The target is an ABM domain-containing protein from Myxococcota: MFGLFGTFVAVEGQREALTSKLLKVAELMEAVPACLLYVVSTSASQPDVVSVTEVWKDETAHGASLSMPGVRDLIRSTMPLVSSVPESTRFTPVGGKGLASLAGASNDAK

The starting binder is a nanobody: QVQLQESGGGLVQAGGSLRLSCTYSGQTLNIAAMGWFRQAPGKERETVATISMDYGFPQYADAVKGRFTISRDNAKDTVYLEMNSLKPEDTAVYYCASRDYGDDPDDYGNWGQGTQVTVSS

Modelled complex:
């Protein structure tokens, strides 16, 4: 599994618009089985920040998603809403509550 | 470390198009962002375009918005700069550079050798 935590800093006054664009990316991920988690979050203590928590089957699947036609269009329309190149941190999910469901370990065997 | 190699520079008429390529190798998983920079003779180096490696988000200098496009091909470990509607003012040496995770967002620590772009009027 491949985990990614991204931090997007909105142009002042544009956090709601940025959040909306990132939620549209999340909608596109509903059709992508290799995307196991795509959660968009805001922070009360950092009013211009929008964060994205992602878990993917592997890094290759994440990289391929950036070339999807709908994703590229959303990146273009989202560009004016961010003040800088987004920062990110890569993780390897190793365990925890909820992770078995994300791994696509169908729970029919329960 | 990261090694960067530019190609695709040359002479082109005003209004023309050119595509620059930058291949990257070495510790490439450490790359958080890449960019194209340019320096004309007697001028300071300036940012042209940058792109996030994890999100594909580009940023452009105002002088090139709508004319230049930065993109990335993960399968080829290559970043491109597509330059359209070129002007004599775009004449410069163009450099590819990368920034590592954890570095200041404006601090690009790895640089290519540069490729010359000359736009004739």
């Amino acid at each position: 599994m491949f985990g990614l935590f991204g931090t997007f800093v909105a142009v002042e006054g544009q956090r709601e618009a940025l959040t909306s664009k990132l939620l549209k990316v999340a909608e596109l991920m509903e059709a992508v089985p290799a995307c196991l988690l795509y959660v968009v979050s805001t922070s009360a203590s950092q009013p211009d920040v929008v964060s994205v928590t992602e878990v993917w089957k592997d890094e290759t699947a994440h990289g391929a998603s950036l070339s999807m036609p709908g994703v590229r269009d959303l990146i273009r329309s989202t560009m004016p809403l961010v003040s800088s190149v987004p920062e990110s941190t890569r993780f390897t999910p190793v365990g925890g509550k909820g992770l078995a469901s994300l791994a696509g370990a169908s729970n029919d065997a329960k | 470390q990261v090694q960067l190699q530019e190609s695709g520079g040359g002479l082109v008429q005003a209004g023309g198009s050119l595509r620059l390529s930058c291949t990257y190798s070495g510790q490439t998983l450490n790359i958080a962002a890449m960019g194209w920079f340019r320096q004309a003779p007697g001028k300071e180096r300036e940012t042209v375009a940058t792109i996030s490696m994890d999100y594909g988000f580009p940023q452009y200098a105002d002088a090139v918005k709508g004319r230049f496009t930065i993109s990335r091909d993960n399968a080829k470990d290559t970043v491109y700069l597509e330059m359209n509607s070129l002007k004599p003012e775009d004449t410069a040496v163009y450099y590819c550079a990368s920034r590592d995770y954890g570095d200041d967002p404006d601090d690009y620590g790895n640089w290519g050798q540069g490729t010359q772009v000359t736009v004739s009027s």

The site combines target strands bearing Leu4, Phe8, Ser88 and Arg90, helical residues including Leu66, Ile75 and Met79, and a loop from Val82 to Pro86. The nanobody meets it mainly through CDR2, with help from CDR3. Numbering runs sequentially along each chain, without an antibody scheme. Every structure and outcome here comes from computation, not from measurement. Each variant is built on and compared with the best design so far, called the template.

Q: What does S52N do in CDR2?

A: Predicted binding is about the same, so the template stays. Ser52 only grazes target Val85 and Pro86, whereas Asn hydrogen-bonds to the target's Pro86 backbone and Ser88. Binder Arg99 loses its salt bridge to target Glu87, which may cancel the gain.

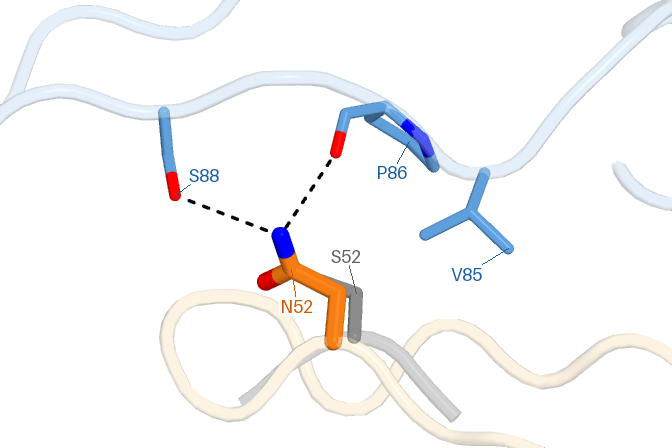
S52N, with the old side chain gray, the new one orange, and target Val85, Pro86 and Ser88 blue. Throughout, dashed lines are the polar contacts of just the one model drawn; the description keeps to bonds found in a majority of the models.

Q: How does Y55N, also in CDR2, fare?

A: It is predicted to bind about as well and is not kept. Tyr55 lies against target Leu4, Gly6, Phe8, Pro86 and Ser88, hydrogen-bonding to the target's Gly6 backbone and Glu54. Asn merely brushes target Leu66, Ile75 and Pro86, the pose shifts, and binder Arg99 loses its salt bridge. The contacts do not explain why this costs so little.

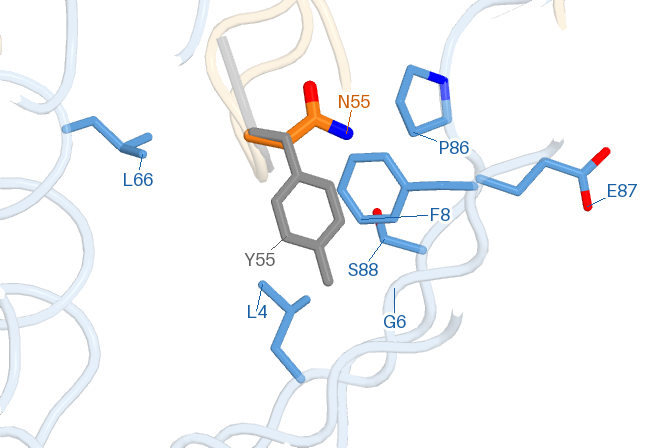
Y55N among target residues including Leu4, Gly6, Phe8 and Pro86.

Q: What follows from P58R, further along the loop?

A: The variant is predicted to bind more weakly, and Pro58 stays. Proline rests on target Met79, while the Arg variant cannot be placed reliably. A long, charged side chain may suit that nonpolar contact poorly.

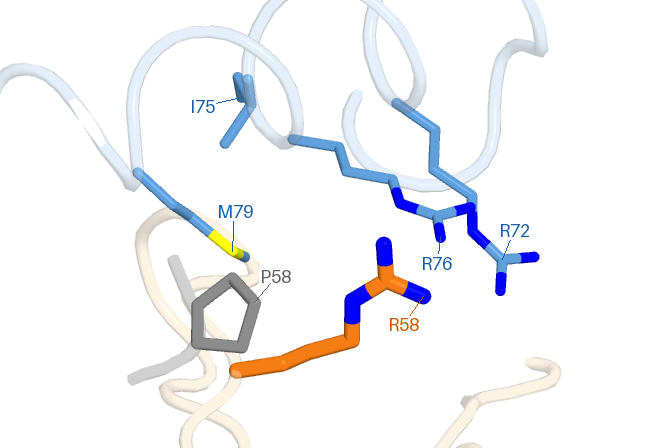
P58R beside target Arg72, Ile75, Arg76 and Met79.

Q: What if F57I trades a CDR2 ring for a branched side chain?

A: This change is predicted to stabilize the complex and enters the template. Ile keeps contact with target Phe8, Ile75 and Pro86, gives up Thr78 and Val82, and reaches Met79. Binder Tyr55 also leaves target Ser88. A smaller hydrophobic group may fit this patch more comfortably.

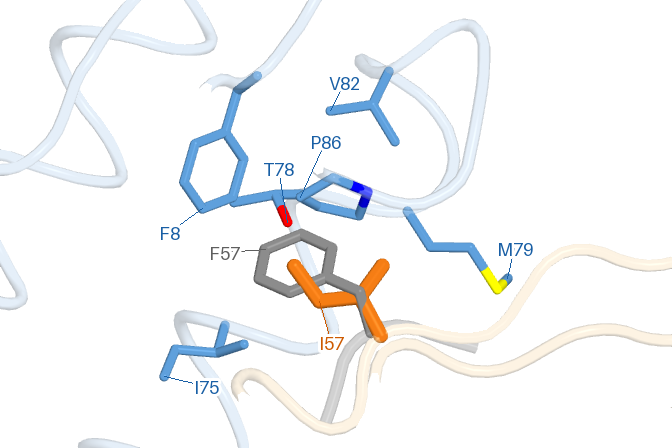
F57I with target Phe8, Ile75, Thr78, Met79, Val82 and Pro86.

Q: How does the interface respond to Y55R?

A: Binding is predicted to be far weaker, so Tyr55 remains. No dependable pose emerges to replace the tyrosine's packing and hydrogen bonds. Since neutral Asn is tolerated earlier, the likely problem is a long cation in largely nonpolar surroundings, more than the missing ring.

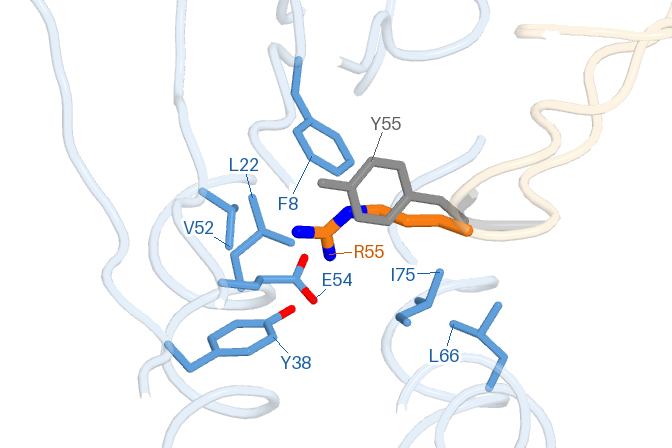
Y55R laid onto the earlier design's pose, near target Phe8, Tyr38, Glu54 and Leu66.

Q: What does S52N do now that the template carries Ile57?

A: Predicted binding again holds level, and Ser52 stays. Asn forms the same hydrogen bonds as before and sits closer against target Val85. In possible compensation, binder Asp54 loses its backbone hydrogen bond to target His62, and binder Tyr55 leaves target Pro86.

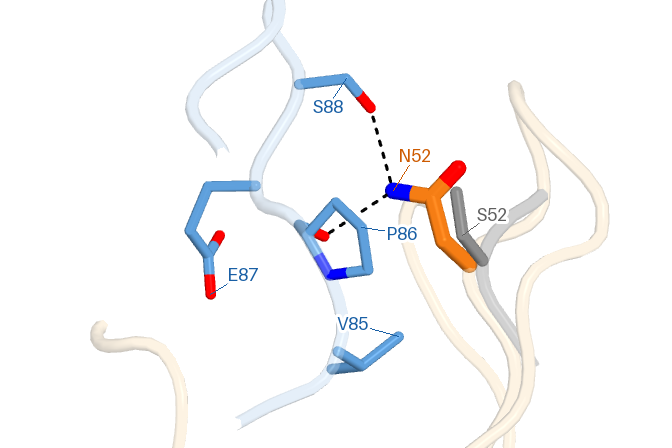
S52N near target Val85, Pro86, Glu87 and Ser88.

Q: And an acid at that position, S52D?

A: It makes little predicted difference and is set aside. Asp finds no lasting partner, but binder Leu29, Gly56 and Asn74 pick up target Glu59, Arg76 and Gly63, respectively. Meanwhile binder Tyr55, Ile57 and Gln59 lose target Glu54, Phe8 and Ser84, apparently an even trade.

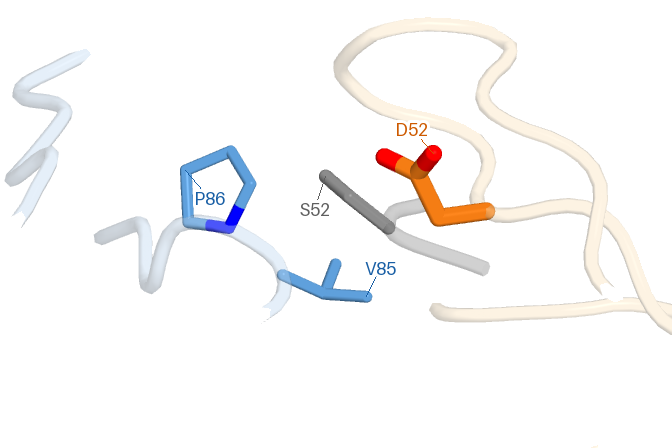
S52D beside target Val85 and Pro86.

Q: What happens when G56L adds a side chain to CDR2?

A: The variant is predicted to bind more tightly and becomes the template. Gly56 has no consistent contact, whereas Leu settles against Leu66 on a target helix. Covering more nonpolar surface probably supplies the gain.

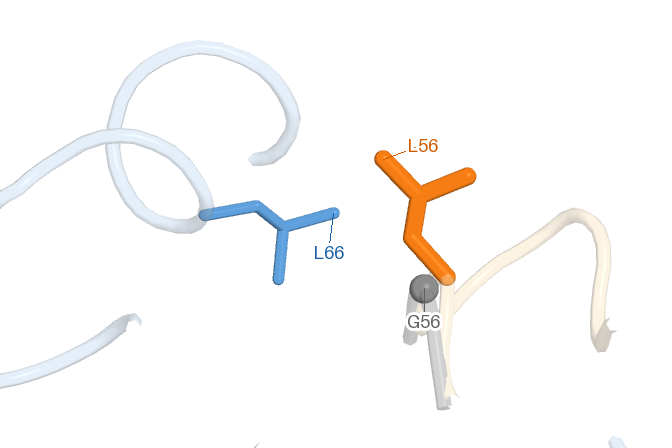
G56L next to target Leu66.

Q: Where does I57Y lead?

A: It is predicted to destabilize the complex, so Ile57 stays. Tyr retains target Phe8, Ile75 and Pro86, adds Thr78, Met79 and Val82, and hydrogen-bonds to Thr78. Binder framework residue Tyr60, however, loses target Met79. Like Phe, Tyr may crowd this patch, so touching more need not mean fitting better.

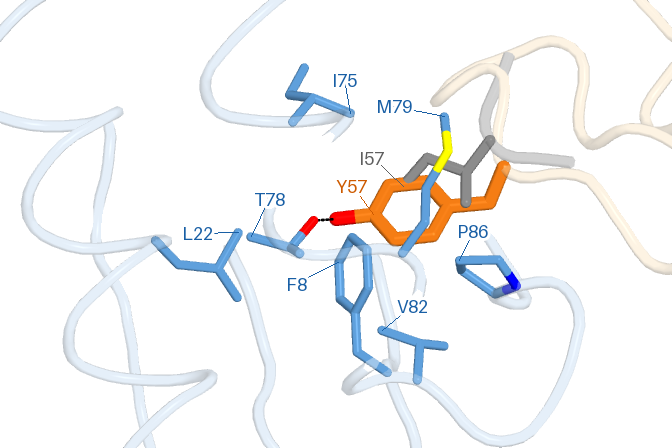
I57Y amid target residues including Phe8, Ile75, Thr78 and Met79.

Q: What comes of lengthening a CDR2 acid with D54E?

A: The variant is predicted to bind far more weakly and is dropped. Binder Asp54 nestles against target Leu4 and Ser88, hydrogen-bonds to Ser88, pairs with Arg90 and makes a backbone hydrogen bond to His62. With Glu, the binder's placement is uncertain. The charge is unchanged, which suggests that reach matters.

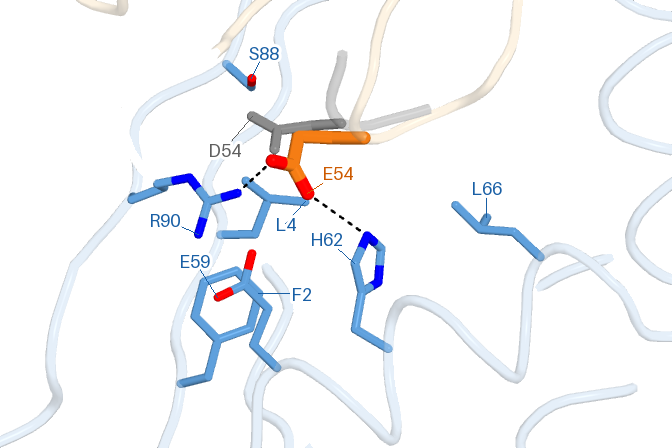
D54E with target Leu4, Glu59, His62, Ser88 and Arg90.

Q: What is the effect of L56A?

A: Weaker binding is predicted, and the template keeps Leu56. Ala loses the contact with target Leu66, and binder Tyr101 comes off target Ser88. Both Gly and Ala seem too short to span the gap to the helix.

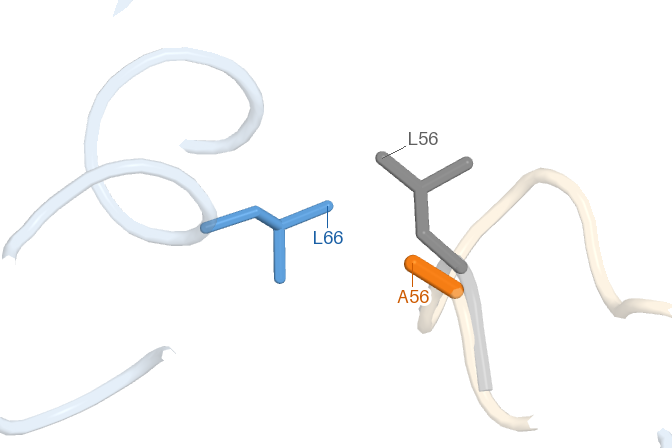
L56A opposite target Leu66.

Q: Turning to CDR3, what about P105N?

A: Predicted stability is essentially unchanged, and Pro105 stays. Proline leans on target Glu87, which Asn only skims, and binder Arg99 loses its salt bridge to that residue. These contacts may contribute little.

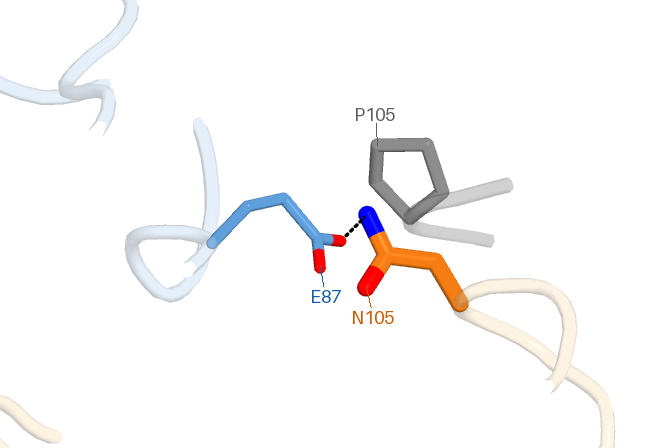
P105N alongside target Glu87.

Q: Back in CDR2, how does P58A compare with the template?

A: It is predicted to stabilize the complex and is carried forward. Ala touches target Met79 as Pro does, while binder Tyr60 loses that contact. The contacts offer no clear reason for the gain, though removing proline's ring may let the backbone relax.

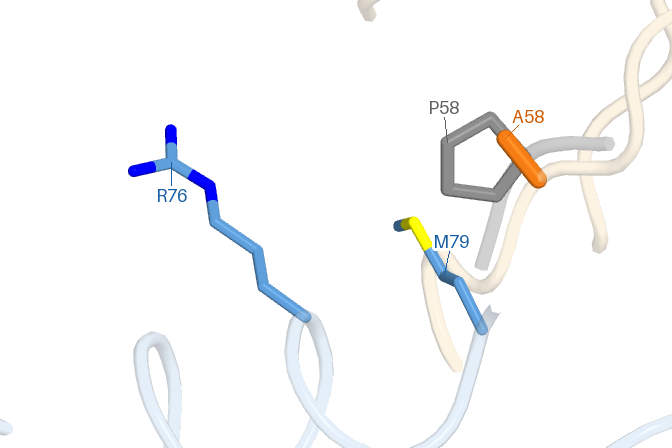
P58A near target Arg76 and Met79.

Q: What does removing a carbon through I57V do?

A: The variant is predicted to bind more tightly and takes over as the template. Val keeps target Pro86 but gives up Phe8 and Ile75, and binder Ser52 now also rests on Pro86. The smaller side chain may let CDR2 seat closer to the target loop.

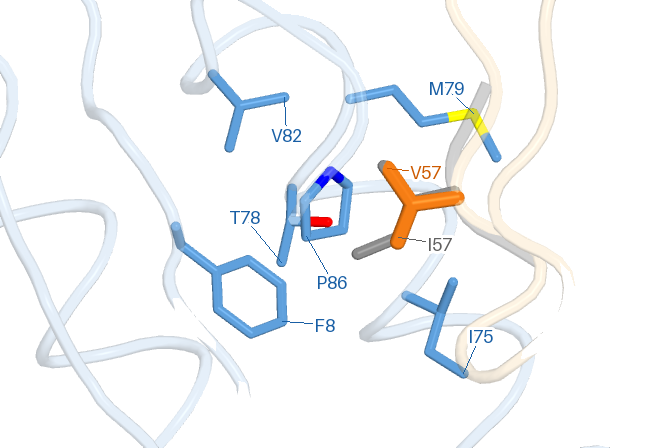
I57V with target Phe8, Ile75, Thr78, Met79, Val82 and Pro86.

Q: How does D54E behave in this remodelled loop?

A: It is again predicted to destabilize the complex greatly, and Asp stays. Glu preserves the contacts with target Leu4, His62 and Arg90 and still touches Ser88. However, it loses the Ser88 hydrogen bond and approaches the like charge of target Glu59. These effects probably outweigh a new hydrogen bond from binder Tyr101 to target Ser88.

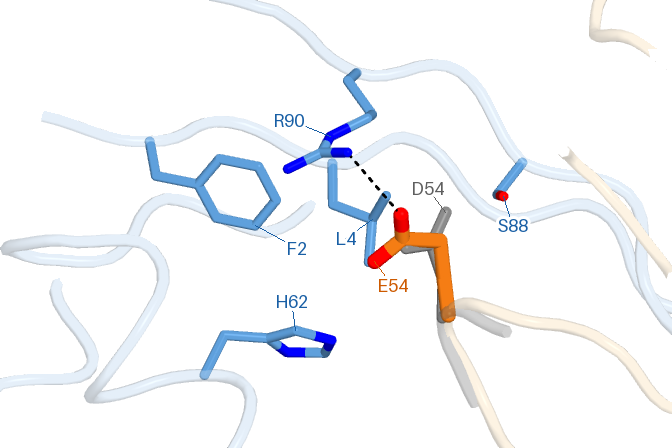
D54E beside target Phe2, Leu4, His62, Ser88 and Arg90.

Q: What does N30S do in CDR1?

A: Predicted binding is much the same, and the change is not adopted. Neither Asn nor Ser holds a contact with the target, which likely explains the indifference.

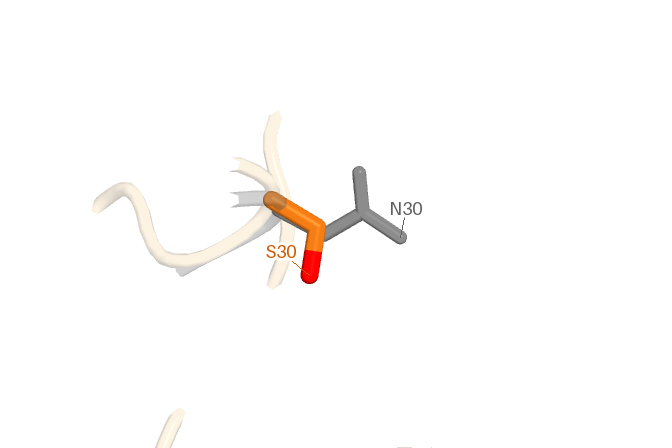
N30S, with no target residue near enough to draw.

Q: How does Q59Y fare at the end of CDR2?

A: The variant is predicted to bind more weakly, so Gln59 remains. Gln hydrogen-bonds to the backbone of target Met79 and lies along Val82, Ser84 and Val85. Tyr touches only target Ser83 and Ser84, and its rigid ring presumably cannot reproduce the amide's bond.

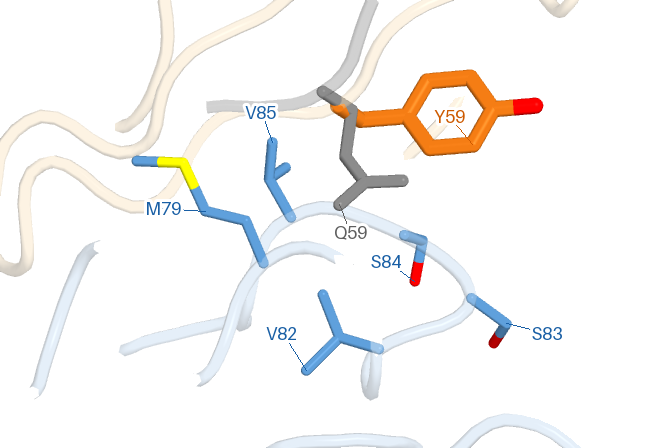
Q59Y with target Met79, Val82, Ser83, Ser84 and Val85.

The best design overall carries G56L/F57V/P58A, has a confidently modelled interface, and is predicted to bind far more tightly than the start: QVQLQESGGGLVQAGGSLRLSCTYSGQTLNIAAMGWFRQAPGKERETVATISMDYLVAQYADAVKGRFTISRDNAKDTVYLEMNSLKPEDTAVYYCASRDYGDDPDDYGNWGQGTQVTVSS

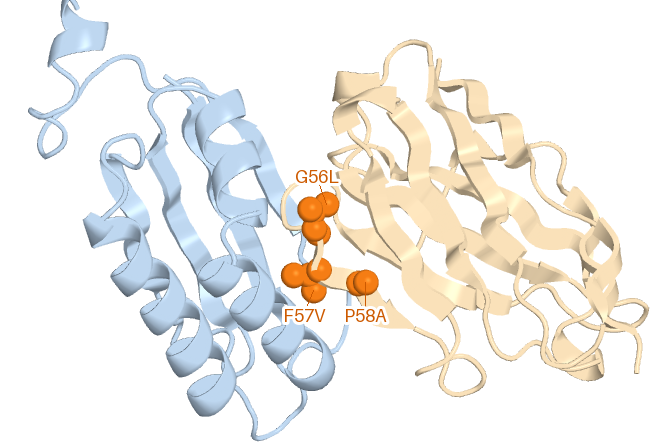
The final complex, with the target pale blue, the binder pale orange, and side chains that differ from the start as orange spheres.

The predictions favor a binder whose CDR2 carries the interface with side chains of well-matched size. Position 54 wants the short acid Asp, bonding to target Ser88 and Arg90. Tyr55 fits against target Leu4, Gly6 and Phe8, although Asn is tolerated in a shifted pose. Position 56 wants a hydrophobic group, such as Leu, long enough to reach target Leu66. Positions 57 and 58 do best small and nonpolar, with Val on target Pro86 and Ala on target Met79, while Gln59 supplies a hydrogen bond to the target backbone.

In CDR3, Tyr101 meets target Ser88 and Arg90, and Arg99 and Pro105 meet target Glu87, though the Glu87 contacts appear dispensable. The polar swaps tried at binder positions 30, 52 and 105 bring no predicted gain. The choices to avoid are Glu at 54, Arg at 55 or 58, Gly or Ala at 56, aromatic rings at 57 and Tyr at 59.